A nanobody for a spirochaete sigma factor region 4 domain protein

This site poses a problem of mixed chemistry. Oily side chains on short helices lie among acidic and basic groups, with a chain end alongside, so a binder must cover the greasy patches while leaving charges and backbone groups with suitable partners. The target is an RNA polymerase sigma factor 70 region 4 type 2 domain-containing protein from Spirochaetota, possibly just one domain of it.

Target sequence: MDRYSIKEIAEILKIHPKAAKSRLHRAGILPVSYVGQAALYSPDAIEAIRVVRGRGRPKQNKKQSQGC

Starting nanobody: EVQLVESGGGVVQPGGSLRLSCAASGSVSNILLMAWYRQAPGKQRELVALILANGRTSSADSVKGRFTISRVNAKDTVYLQMNSLRPEDTALYYCYMIQLVGGENPSYWGQGTLVTVSS

Folding the sequences together gives this model.
Amino acid sequence: MDRYSIKEIAEILKIHPKAAKSRLHRAGILPVSYVGQAALYSPDAIEAIRVVRGRGRPKQNKKQSQGC
Amino acid sequence: EVQLVESGGGVVQPGGSLRLSCAASGSVSNILLMAWYRQAPGKQRELVALILANGRTSSADSVKGRFTISRVNAKDTVYLQMNSLRPEDTALYYCYMIQLVGGENPSYWGQGTLVTVSS
């Protein structure tokens, strides 16, 4: 499977490389390899970071237990 | 919103071939990536193959040389050609897409199509 640098992931998702780096760090996603100093990531990282995870609703789902 | 509908799954003997299709419908624009994932019973879902907006493709090492992902530019349809099938390829295969909408990257999953490789 191909591996991608932060720069490549940013280009694929059309986001700034700093944003891609920040999202990878926040998600705890580690590189799977390095070429020199360049960290490379599994393609699965793309789905993992495509959206900023605003954790404003870590919802207890039994909202059904609480006012519906 | 986009809906993805897979087809082409079935039962085949080892060494056989299948071609999966995934048709995207709805507000389909600015596709960044389309892919196929699979999930075998008791296993985690895994990426099988992807195709980027620029046409670049990649596939898992376990299927490299046997599976080919392709996209028809005139339609929002992606295919997975599966050759030399093995029992370990038995899984539910999901179509997946990432879109660019207003600076966001929404993703969509199909319901899946079952592939069974058994003698």

Every structure and every verdict on binding here comes from computation, and none from experiment. Numbering runs sequentially along each chain, without an antibody scheme.

At the start, the binder's L32, L33, L47, L50 and L52 lie against the target's I12, L13, K14, I46, P43 and M1. In CDR2, R56 forms salt bridges with target D2 and E8, while CDR3 reaches target L13, K14, E47 and R50. Each variant changes the binder and is compared with the template, the best design so far.

Q: What happens with L50->F in CDR2 and N105->L in CDR3?

A: The variant is inferior by the score and has no reliable pose. In the template, binder L50 rests on target P43, while N105 touches target L13 and R50 and hydrogen-bonds to the L13 backbone. Phenylalanine adds bulk and leucine lacks the side-chain amide, but their effects cannot be separated here.

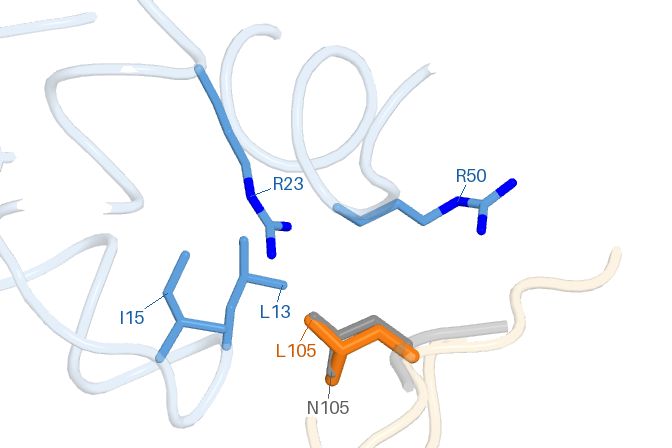
N105->L overlaid on the earlier pose near target L13 and R50, with the old side chain gray, the new one orange and target residues blue. The close-ups each come from a single predicted structure, whose polar contacts are dashed; a bond that most other predictions lack is treated as absent in the text.

Q: How does L50->T do alone?

A: By the score it is inferior, with no dependable placement on the target. Threonine is shorter and more polar than leucine, so it probably covers the nonpolar ring of target P43 less well.

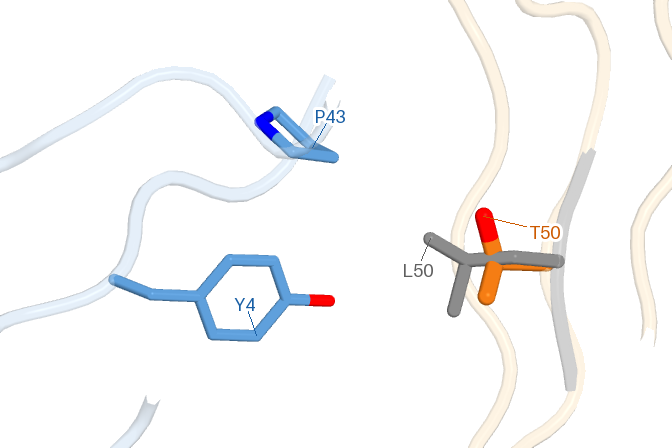
L50->T overlaid on the earlier pose beside target Y4 and P43.

Q: What does S107->G in CDR3 do?

A: It is superior by the score and becomes the template. Serine hydrogen-bonded to target R50 and lay against it, whereas glycine only grazes it. Losing a bond does not explain a gain. However, binder Y96 now hydrogen-bonds to target R50 as well as E47, so removing the serine may let the arginine settle differently.

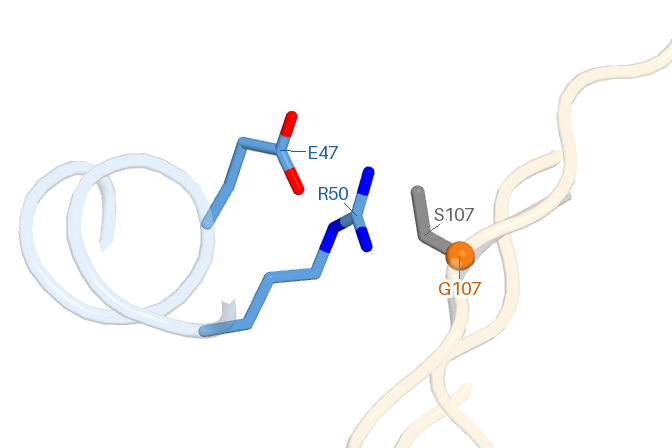
S107->G beside target E47 and R50.

Q: What comes of S59->N in CDR2?

A: The score is essentially level, and the template stays. Serine and asparagine make the same backbone-to-backbone hydrogen bond with target M1. That bond uses neither side chain, which may be why the exchange matters little.

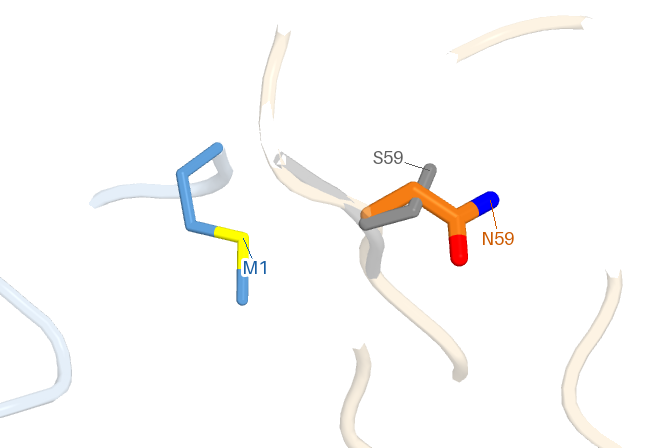
S59->N near target M1, with the old binder overlaid on the new pose.

Q: How does CDR3 respond to Y96->E with N105->G?

A: The pair is far inferior by the score, and no trustworthy pose emerges. Binder Y96 had bonded to both target E47 and R50, and glutamate there would put a negative charge near E47. Glycine at 105 removes the side chain that touched target L13. Either could be responsible.

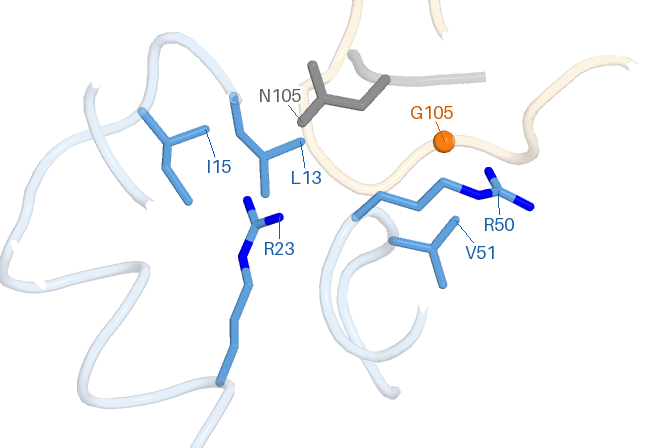
N105->G overlaid on the earlier pose near target L13, I15 and R50.

Q: What about L52->W in CDR2 with P106->W in CDR3?

A: This variant scores as far inferior and cannot be placed with confidence. Binder L52 sat against target I12, and P106 only brushed target R50. Two large rings may crowd the interface, and losing proline may alter the loop's shape, but neither change is tested alone.

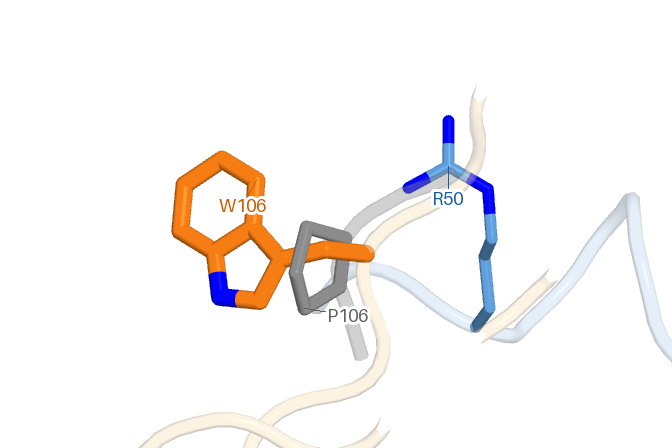
P106->W overlaid on the earlier pose near target R50.

Q: What follows from L50->G together with L100->V in CDR3?

A: The result is far inferior by the score, without a settled pose. Glycine takes away the side chain covering target P43, and valine shortens the one lying against target K14. Both remove nonpolar surface, a plausible cost that cannot be divided between them.

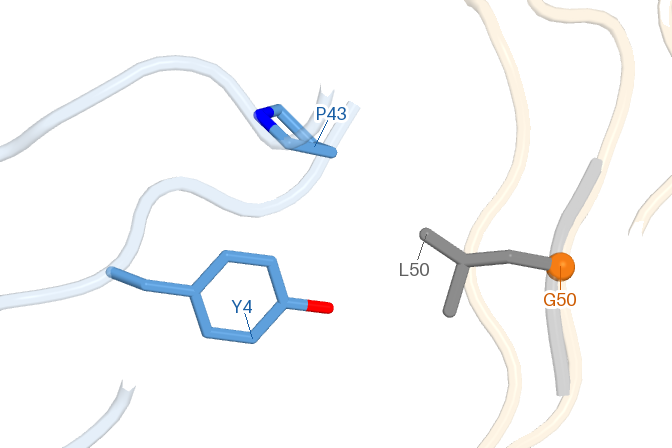
L50->G overlaid on the earlier pose beside target Y4 and P43.

Q: How does S58->I in CDR2 fare?

A: It proves far inferior by the score, leaving the pose uncertain. Serine touched target D2 and hydrogen-bonded to its backbone. Isoleucine's branched, oily side chain cannot make such a bond, which suggests that this spot prefers a polar group.

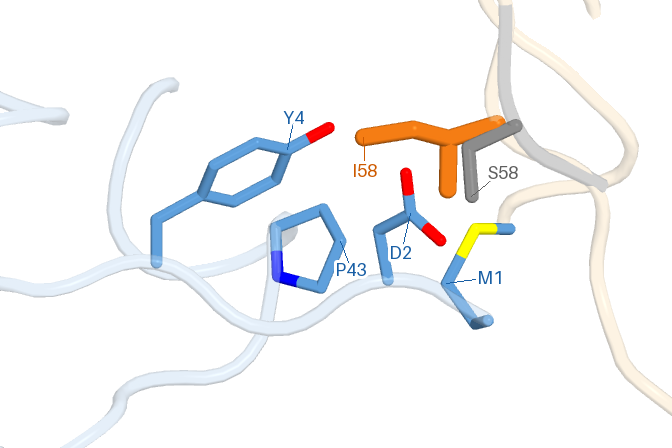
S58->I overlaid on the earlier pose near target M1, D2 and Y4.

Q: What is the effect of I98->A and N105->L, both in CDR3?

A: By the score the variant is far inferior, and no convincing complex forms in the model. Binder I98 and N105 both lay against target L13 and R50. Alanine would leave much of that surface uncovered, while leucine gives up the amide. The pairing leaves the cause open.

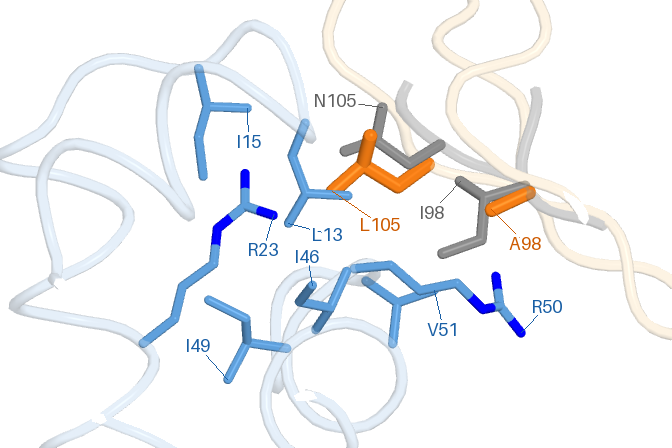
I98->A and N105->L overlaid on the earlier pose near target L13, I46 and R50.

Q: What does L50->I do by itself?

A: It roughly ties by the score and is not carried forward. Where leucine rested on target P43, isoleucine lightly touches M1, Y4 and P43. Set beside the threonine result, this suggests that an aliphatic side chain of about leucine's size suits the position.

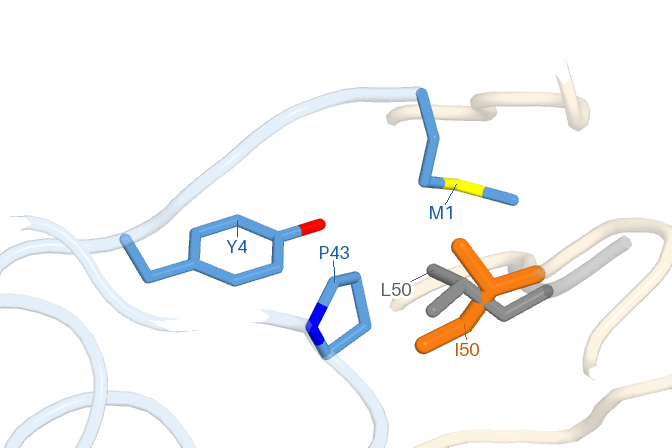
L50->I among target M1, Y4 and P43.

Q: What results from T57->G in CDR2 with N105->L?

A: The score rates this variant superior, and both changes enter the template. Position 57 barely reaches target D2 before or after, but binder S58 gains another hydrogen bond to D2, perhaps because glycine loosens the loop. L105 loses the bond to the target L13 backbone, yet keeps its contact with L13 and R50 and its own backbone bond to R50. Leucine is therefore acceptable here, which casts suspicion on its earlier partners, L50->F and I98->A, though neither present change can claim the gain alone.

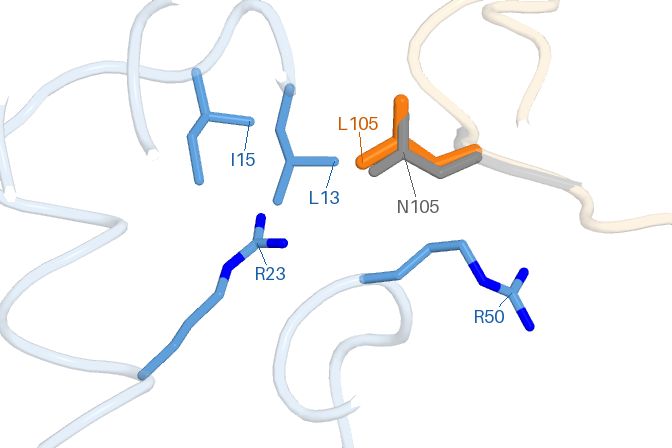
N105->L near target L13 and R50, with the old binder overlaid on the new pose.

Q: How do S59->W in CDR2 and E104->S in CDR3 work out?

A: They are far inferior by the score, with no reliable pose. Binder S59 bonded to target M1 through its backbone, and E104 had no lasting target contact, so the contacts explain little. Tryptophan's bulk or the lost charge might matter.

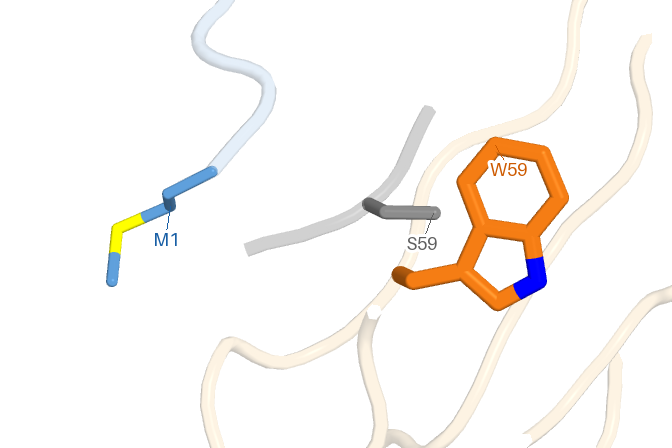
S59->W near target M1.

Q: What happens when R56->T in CDR2 accompanies Y96->N?

A: The variant comes out far inferior by the score, and its placement is unresolved. Threonine cannot replace the arginine's salt bridges to target D2 and E8, and asparagine is probably too short to reach target E47 and R50 as tyrosine did. Two polar anchors go at once, so their separate worth is unknown.

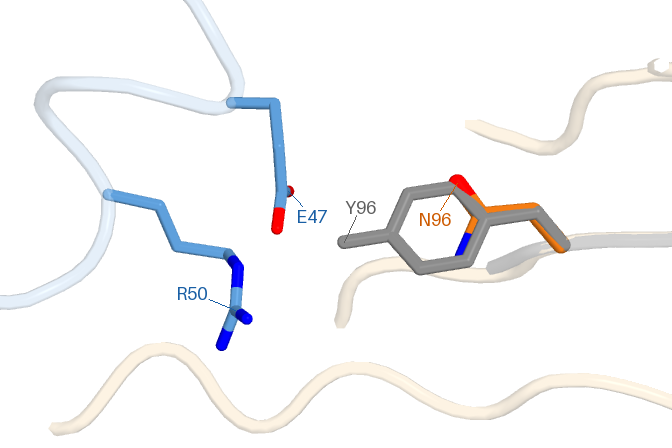
Y96->N overlaid on the earlier pose beside target E47 and R50.

Q: What do S58->N and L105->Q do together?

A: They are superior by the score, and both pass into the template. Binder N58 keeps the bond to the target D2 backbone, trades the other D2 bond for one to Y4, and touches M1. Q105 restores a hydrogen bond to the target L13 backbone and retains the backbone bond to R50, though it no longer lies against that arginine.

Elsewhere, binder K64 gains a salt bridge to target D2, while L50 loses its close contact with P43 and S59 its bond to M1. Both new amides find partners, a likely benefit that cannot be assigned to just one.

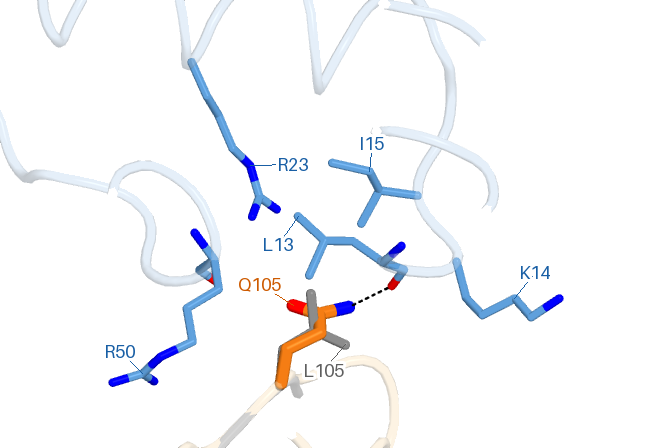
L105->Q near target L13, K14 and R50, with the old binder overlaid on the new pose.

Q: What does G107->D in CDR3 bring?

A: It is far inferior by the score and yields no credible pose. Glycine only skimmed target R50. Aspartate might seem a natural partner for that arginine, but target E47 is also near. Repulsion or crowding may be the cause, and crowding would also fit glycine's advantage over serine.

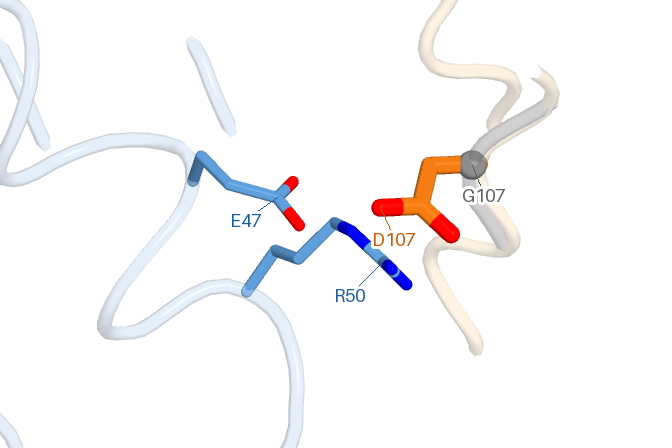
G107->D overlaid on the earlier pose beside target E47 and R50.

Q: How does L50->I perform with L100->V?

A: The score marks it far inferior, and the pose is unreliable. Binder L50 by now only brushes target M1, Y4 and P43, while L100 still rests on K14. Since L50->I alone was neutral, the shorter valine is the likelier cause, although that comparison used an earlier template.

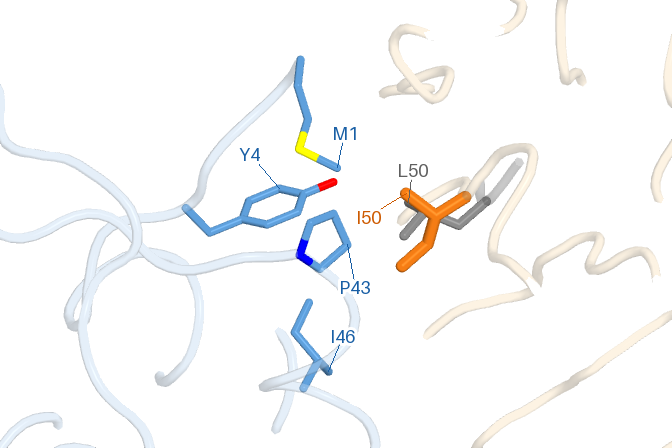
L50->I near target M1, Y4, P43 and I46.

The best design is the template formed by S58->N and L105->Q. Relative to the start it carries T57->G, S58->N, N105->Q and S107->G. It is far superior by the score, though its predicted interface is only moderately confident.

Final nanobody: EVQLVESGGGVVQPGGSLRLSCAASGSVSNILLMAWYRQAPGKQRELVALILANGRGNSADSVKGRFTISRVNAKDTVYLQMNSLRPEDTALYYCYMIQLVGGEQPGYWGQGTLVTVSS

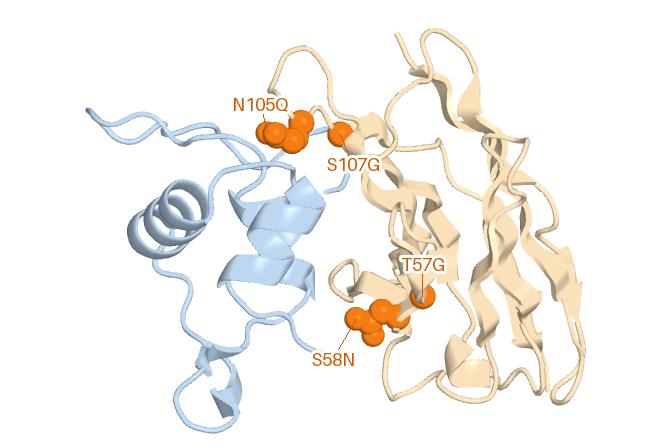
The whole final complex, with the target pale blue, the binder pale orange and side chains that differ from the start as orange spheres.

For this target, the predictions favor aliphatic cover surrounded by well-placed polar groups. Binder L32, L33, L52, I98 and L100 cover target I12, L13, K14 and I46, while L47 and A60 meet M1, with L47 also on P43. Position 50 does best with leucine or, in one setting, isoleucine.

Among the polar contacts, binder R56 pairs with target E8, K64 with D2, and D61 with the M1 backbone, while Y96 bridges E47 and R50. The favored design has a small hydrogen-bonding side chain at 58, an amide reaching the target L13 backbone at 105, and glycine at 57 and 107.

The predictions argue against threonine at 50, isoleucine at 58 and aspartate at 107, each tested alone. With less certainty, because the changes came in pairs, they also discourage shortening binder R56, Y96, I98 or L100, using glycine at 50 or 105, and putting large rings at 50, 52, 59 or 106.